# Fitting a nanobody to a NUDIX hydrolase

The surface this nanobody covers is a helix and its neighbouring loops and strands on a NUDIX hydrolase from Alphaproteobacteria. It mixes charged side chains with small polar and nonpolar ones. Every structure and binding effect described here is computed, not measured.

Target sequence: MVQSQIKPVAAVSVCVVRDGKVLLAKRANKRAFGMWSLPGGHIEYGEPVKTAALRELAEETGVTARIVRLLDCIDVIHKDRSGTVESHYVLTVFGAQWVSGTAIANSDASEVRWVRPEDIDSFAMTPGSGELIKRVVPVLTEI

Starting nanobody: DVQLQASGGGSVQAGGSLRLSCVASQNISIFPVMGWYRQVPGSQRERVALIAADEISYAGSVEGRFTISRDNAKNSIYLQMNNLKPEDSAVYYCRAIRGRNYWGQGTQVTVSS

Predicted starting complex, target first:
């Protein structure tokens, strides 16, 4: 294992819209266990960002969607008590329209749900996810 | 359940061509993602080509030489491999994703110099 330098990790997520609702996934891993977020995950080495987004969507939910927009690129940085960076993700967020498939939780998702943006505050969301979704959903539903 | 059967591997000299086939036991239109991976002994499987909705992508090492396609009438996807190189030698696996991952049995491709 070559580990001479800590580097940011490239990741993707997809805001999939269907009938004014967005698809959320409940995290099953330890870092965000039990919190809700957009479907997504790591970009594999050599993998284009849109391919990664649709692959993670398929793995976690089984849903087919068409990417229609790049929505945002955000930093997800976690620091320990001393202020030392423990992790840094660069997250590319896509907007997509549902094409087919019933959402079924799998992989790094323990549950999946179609949620109205106005109901997002009732979910334990990963930091910043709720605000992002409320901002971008109106843009996607106008297309 | 879903079964995938990969075939079309074989031995060929560098510069040659092969066409791999992957036949599914179900209608392939239900899979958001299908594609081809390859593995040499001692390494992890690597992505070769994927079809994900409207997106087709290739590994950089094969782009321009390989073409993935699908034929819904035959429940199949294909990998046309042209201008083969010795470094393309590997076991090739087809993959389908719909929640679960479905993998075909491998088909060996051997390219001699």
């Amino acid at each position: 294992m070559v580990q001479s330098q800590i580097k940011p990790v490239a990741a993707v997520s997809v805001c999939v819209v269907r009938d004014g609702k967005v698809l959320l996934a409940k995290r099953a891993n330890k870092r965000a266990f039990g919190m809700w977020s957009l479907p997504g995950g790591h970009i594999e080495y050599g993998e284009p960002v849109k391919t990664a987004a649709l692959r993670e969507l398929a793995e976690e939910t089984g849903v087919t969607a068409r990417i229609v927009r790049l929505l945002d690129c955000i930093d997800v940085i976690h620091k320990d008590r001393s202020g030392t960076v423990e992790s840094h993700y660069v997250l590319t967020v896509f907007g997509a329209q549902w094409v087919s498939g019933t959402a079924i939780a799998n992989s790094d998702a323990s549950e999946v749900r179609w949620v109205r943006p106005e109901d997002i505050d009732s979910f334990a969301m990963t930091p910043g996810s709720g605000e992002l979704i409320k901002r971008v959903v109106p843009v996607l539903t106008e297309i | 359940d879903v079964q995938l059967q990969a075939s079309g591997g074989g031995s060929v000299q560098a510069g040659g061509s092969l066409r791999l086939s992957c036949v599914a036991s179900q209608n392939i239109s239900i899979f958001p993602v299908m594609g081809w991976y390859r593995q040499v002994p001692g390494s992890q499987r690597e992505r070769v080509a994927l079809i994900a909705a409207d997106e087709i992508s290739y590994a950089g090492s094969v782009e321009g030489r390989f073409t993935i396609s699908r034929d819904n009438a035959k429940n199949s996807i294909y990998l046309q491999m042209n201008n083969l190189k010795p470094e393309d030698s590997a076991v090739y696996y087809c993959r389908a994703i719909r929640g679960r991952n479905y993998w075909g049995q491998g088909t060996q491709v051997t390219v001699s110099s």

Numbering is sequential along each chain and follows no antibody scheme. All substitutions are in the binder, and each variant is made from and compared with the reference, the best design so far.

## 1. S57Y

Binder Ser57, in CDR2, lies against target Pro48 and hydrogen-bonds to Thr51. Does S57Y confer improved recognition of the target?

No, predicted recognition worsens greatly, and no reliable binding mode emerges. The ring is probably too bulky here, and the starting design remains the reference.

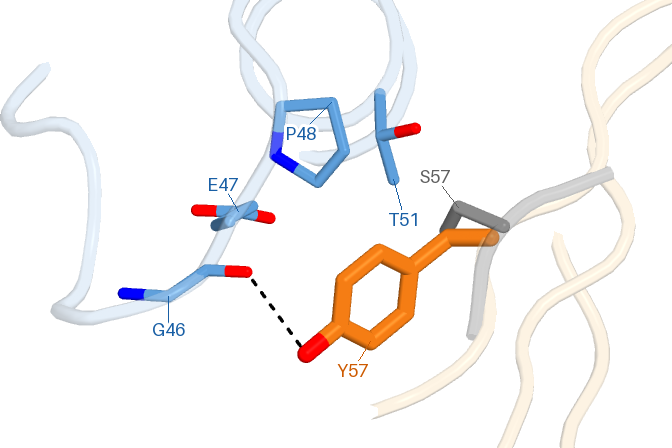
S57Y near target Pro48 and Thr51, with the old side chain gray, the new one orange and target residues blue. Only one of the repeated predictions is pictured each time, with dashes for its possible hydrogen bonds; some don't hold up in repeat predictions, and the text doesn't count them.

## 2. A53S

Binder Ala53, in CDR2, grazes target Thr64 and Ala65. If A53S were adopted, would it be worth keeping?

Yes, predicted binding improves, and this variant becomes the reference. The added hydroxyl hydrogen-bonds to the backbone of target Ala65, a likely source of the gain.

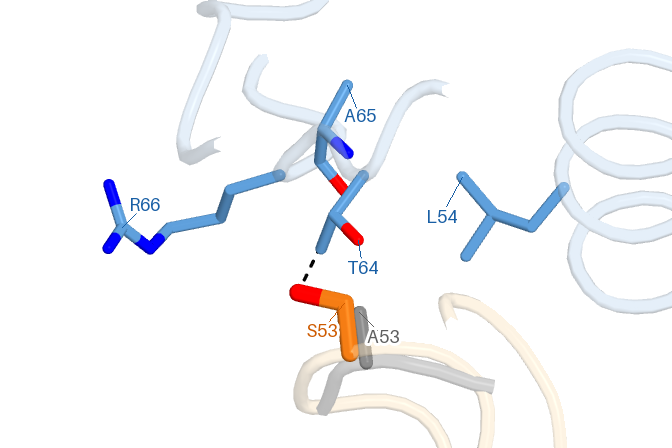
A53S beside target Thr64 and Ala65.

## 3. P32I and I97D

In CDR1, Pro32 rests on target Ala58, Gly62, Val63 and Thr64; in CDR3, Ile97 meets target Ala58 and Glu59. Might the P32I/I97D variant bind more poorly?

Yes, far poorer binding is expected, with no dependable placement. Losing proline's rigid ring or charging a nonpolar contact could each be responsible.

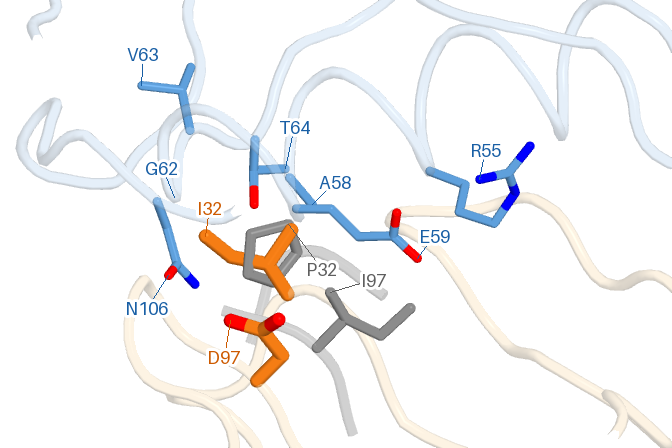
P32I and I97D near target Ala58, Glu59, Gly62 and Thr64.

## 4. V33I

Binder Val33, in CDR1, sits against target Ala58. Would dropping V33I from the panel mean missing a better binder?

No, drop it; predicted binding declines sharply. The complex becomes uncertain, suggesting that even one extra carbon is hard to accommodate.

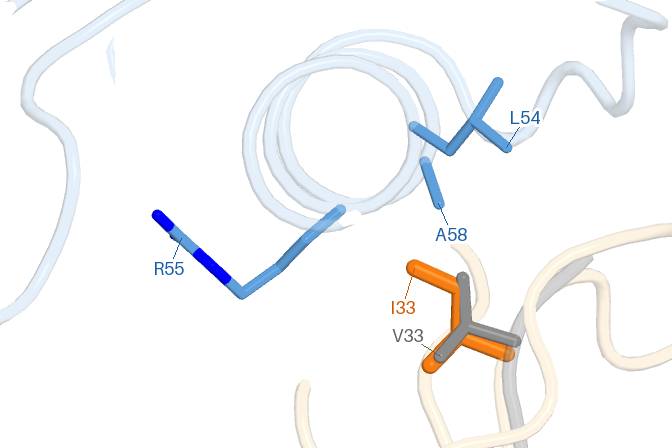
V33I beside target Leu54, Arg55 and Ala58.

## 5. S53G and S57D

Binder Ser53 bonds to the target's Ala65 backbone, while binder Ser57 touches target Pro48 and bonds to Thr51. Do S53G and S57D together weaken or strengthen the grip?

They weaken the predicted grip. Gly53 only brushes target Leu54, and Asp57 lies against target Pro48 and Thr51. Both hydrogen bonds vanish, so either substitution could carry the cost.

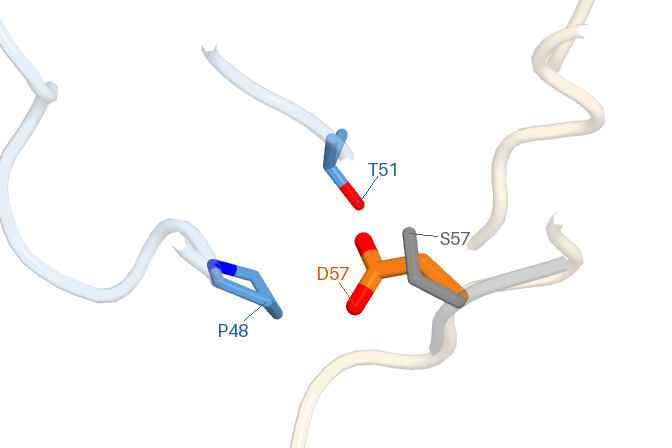
S57D beside target Pro48 and Thr51.

## 6. R98P

Binder Arg98, in CDR3, skims target Ala58, Gly62 and Ile104. Does R98P improve recognition?

No, computed recognition is far worse, and the binder finds no convincing position. Proline restricts the backbone and removes its amide hydrogen, which may distort the loop.

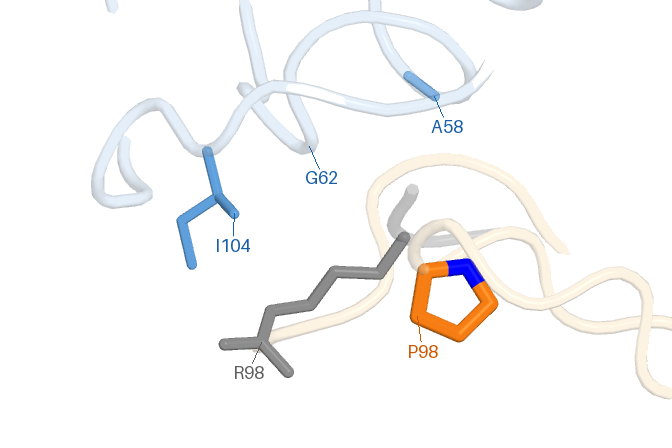
R98P laid onto the earlier design's pose, near target Ala58, Gly62 and Ile104.

## 7. D54Y

Binder Asp54, in CDR2, just reaches target Arg66. Would D54Y be worth keeping?

No, predicted binding declines steeply, leaving the docking in doubt. A small acid plausibly suits the nearby positive charge better than a large neutral ring.

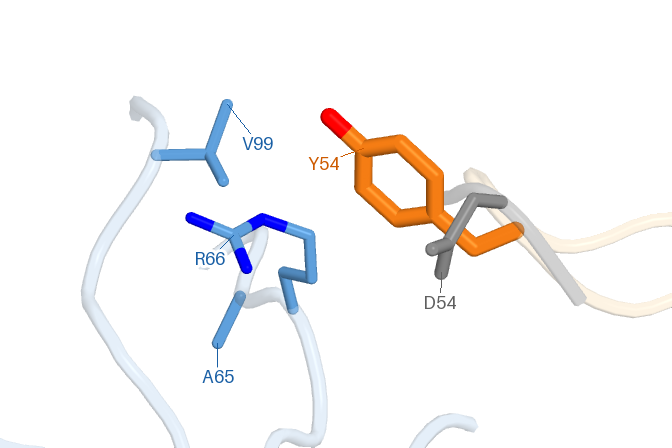
D54Y near target Ala65, Arg66 and Val99.

## 8. R98Y

Binder Arg98 still makes only glancing contact with target Ala58, Gly62 and Ile104. Might the R98Y variant bind more poorly?

Yes, much poorer binding is expected. Tyr98 does settle against target Gly62 and Ile104, so the contacts do not explain the loss.

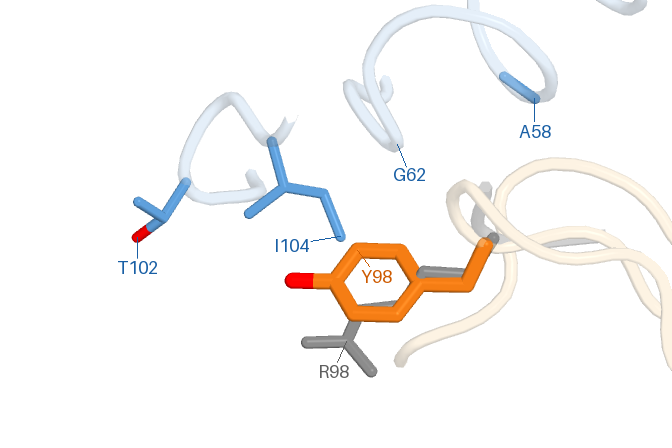
R98Y near target Gly62, Thr102 and Ile104.

## 9. P32S and N101Y

Binder Pro32 covers target Ala58 and Gly62 through Thr64, while Asn101 in CDR3 grazes target Glu59. Would discarding P32S with N101Y mean missing a better binder?

No, modelled binding falls heavily, without a trustworthy arrangement. Both variants lacking Pro32 fare badly, hinting that its ring matters, though neither isolates it.

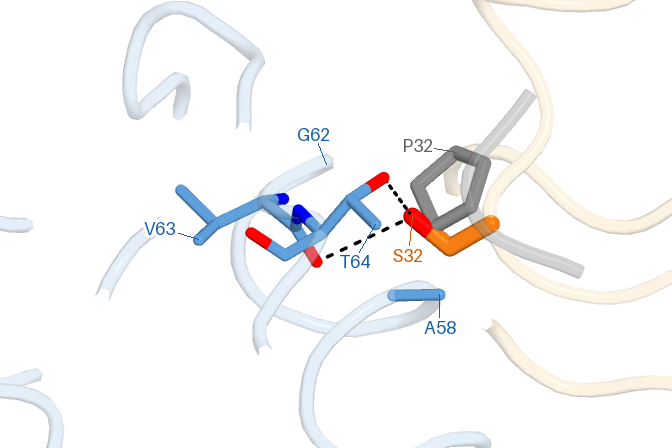
P32S beside target Ala58, Gly62, Val63 and Thr64.

## 10. S53L and D54H

Binder Ser53 bonds to the target's Ala65 backbone, and binder Asp54 lightly touches target Arg66. Do S53L and D54H weaken or strengthen the grip?

They greatly weaken the predicted grip. Binder Leu53, His54 and Leu50 now rest on target Thr64, Arg66 and Thr51, respectively. That packing apparently cannot repay the loss of a hydrogen bond, a negative charge, or both.

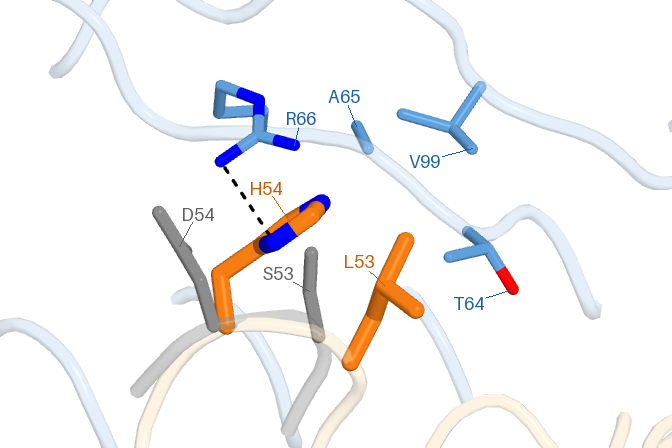
S53L and D54H near target Thr64, Ala65 and Arg66.

## 11. V33M

Binder Val33 contacts target Ala58. Does V33M confer better recognition?

No, predicted recognition worsens greatly. Met33 reaches target Leu54 and Arg55, but binder Ser53 loses its bond to target Ala65, and binder Glu55 no longer lies against target Lys50. The longer side chain probably displaces CDR2.

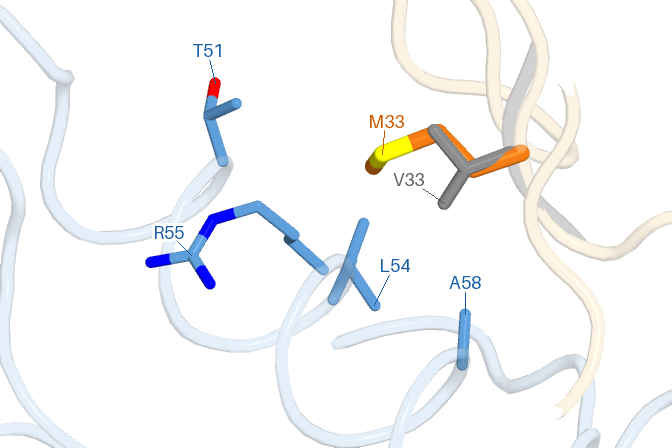
V33M beside target Leu54, Arg55 and Ala58.

## 12. E55L and G99L

In CDR2, Glu55 lies against target Lys50 and Leu54, forming a salt bridge with the lysine. In CDR3, Gly99 shares a backbone hydrogen bond with target Ala58. Would E55L with G99L be worth keeping?

Yes, predicted binding improves, and this variant becomes the reference. Leu55 keeps the packing without the salt bridge. Leu99 retains its backbone bond, adds another to target Asn106, and nestles against target Thr61, Gly62, Ile104 and Asn106, plausibly filling space that glycine leaves empty.

Elsewhere, binder Arg47 gains contact with target Pro48, binder Arg98 bonds to the target's Thr102 backbone, and binder Ile97 shifts from target Glu59 to Arg55. Binder Ser53 loses its hydrogen bond.

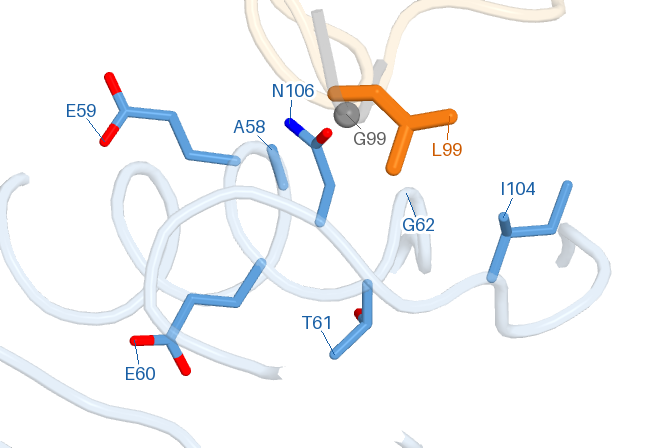
G99L among target Thr61, Gly62, Ile104 and Asn106.

## 13. L99G

Binder Leu99 now covers target Thr61, Gly62, Ile104 and Asn106. Might the L99G variant, which retains Leu55, bind more poorly?

Yes, far poorer binding is expected. The bond to target Ala58 survives, but leucine's other contacts disappear, along with the recent gains at binder Arg47, Ile97 and Arg98. Binder Val33 and Ile97 return to target Ala58 and Glu59 without compensating. This reversal isolates Leu99 as a major contributor, probably through its packing.

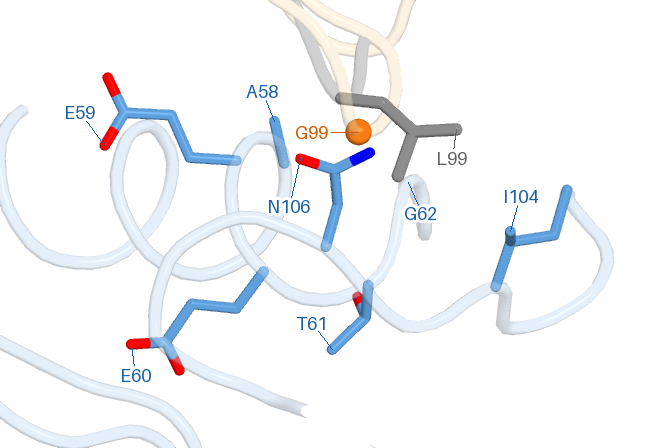
L99G among target Ala58, Thr61, Ile104 and Asn106.

## 14. R100Y

Binder Arg100, in CDR3, brushes target Asn106. Would dropping R100Y mean missing a better binder?

No, it is predicted to bind about the same, so arginine stays. Tyr100 leans on target Asn106, but this contact seems to add little.

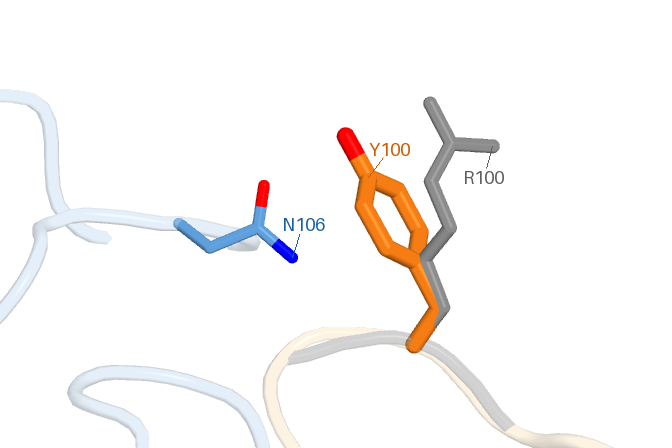
R100Y beside target Asn106.

## 15. L55I

Binder Leu55 rests on target Lys50 and Leu54. Does L55I weaken or strengthen the grip?

Neither; the computed grip is essentially unchanged, and leucine stays. Ile55 keeps only the lysine contact, while binder Ser53 regains its bond to target Ala65. These changes may offset each other.

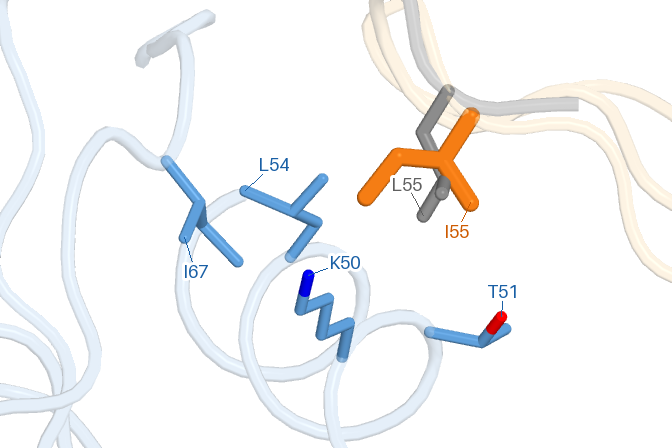
L55I near target Lys50 and Leu54.

## 16. S57D

In the current reference, binder Ser57 scarcely reaches target Pro48 and Thr51. Does S57D alone improve recognition?

Yes, predicted recognition improves, making this variant the reference. Asp57 hydrogen-bonds to target Thr51, perhaps helped by its slightly longer reach. The same substitution makes no such bond in variant 5, so that loss may reflect S53G or the different surrounding sequence.

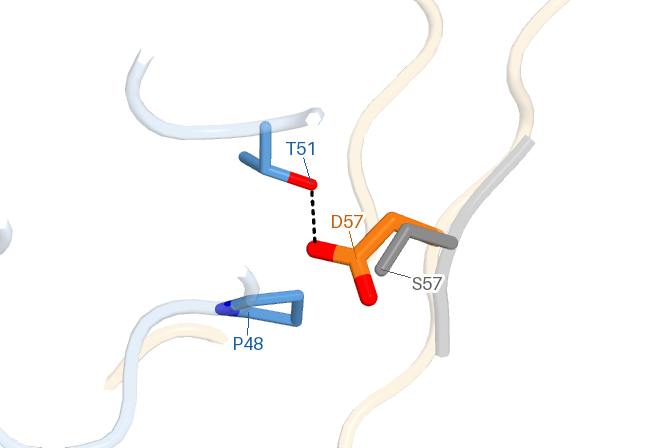
S57D next to target Pro48 and Thr51.

## 17. I97E

Binder Ile97 lies across target Arg55, Ala58 and Glu59. If I97E were adopted, would it be worth keeping?

No, predicted binding declines drastically, and no credible complex emerges. Like aspartate earlier, glutamate probably sacrifices nonpolar packing while bringing negative charge close to target Glu59.

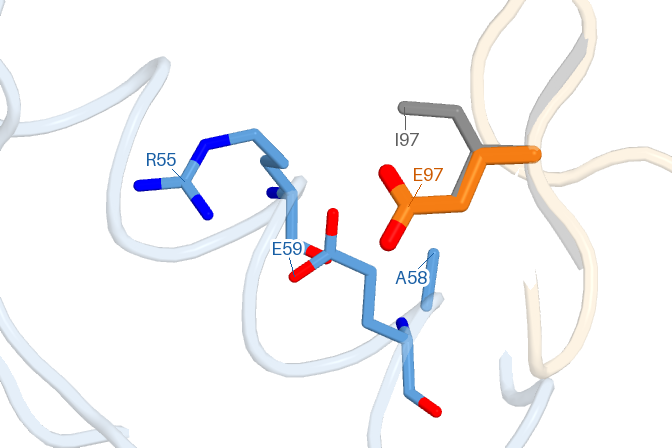
I97E laid onto the earlier design's pose, near target Arg55, Ala58 and Glu59.

## What this target wants from a binder

The best design is variant 16, which carries A53S, E55L, S57D and G99L. It is predicted to bind far better than the start, with a confidently modelled interface.

Final nanobody: DVQLQASGGGSVQAGGSLRLSCVASQNISIFPVMGWYRQVPGSQRERVALIASDLIDYAGSVEGRFTISRDNAKNSIYLQMNNLKPEDSAVYYCRAIRLRNYWGQGTQVTVSS

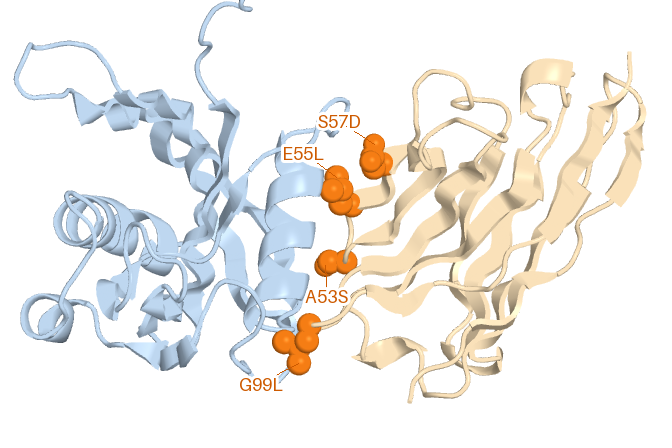
The final complex, with the target pale blue, the binder pale orange and side chains that differ from the start as orange spheres.

The predictions favor nonpolar side chains around target Ala58 and the adjoining loops: binder Pro32, Ile97 and, most clearly, Leu99, which combines backbone hydrogen bonds with packing toward target Ile104. Binder Ala52 and Leu55 cover target Leu54, and isoleucine serves about equally well at binder position 55.

Around these, the predictions favor compact polar residues in CDR2: Asp57 bonding to target Thr51, Asp54 beside target Arg66, and Ser53, although its hydrogen bond is absent from the final model. In CDR3 they favor Arg98, which bonds to the target's Thr102 backbone. Binder Arg95 and Asn101 engage target Glu59 through a salt bridge and a hydrogen bond, and framework Arg47 bonds to the target's Gly46 backbone, though no variant tests these three individually.

The predictions discourage enlarging binder Val33, placing an acid at 97, returning to glycine at 99, using proline at 98, or putting tyrosine at 54, 57 or 98. Extra contact alone does not ensure better predicted binding; the side chain's size and chemistry also have to suit the site.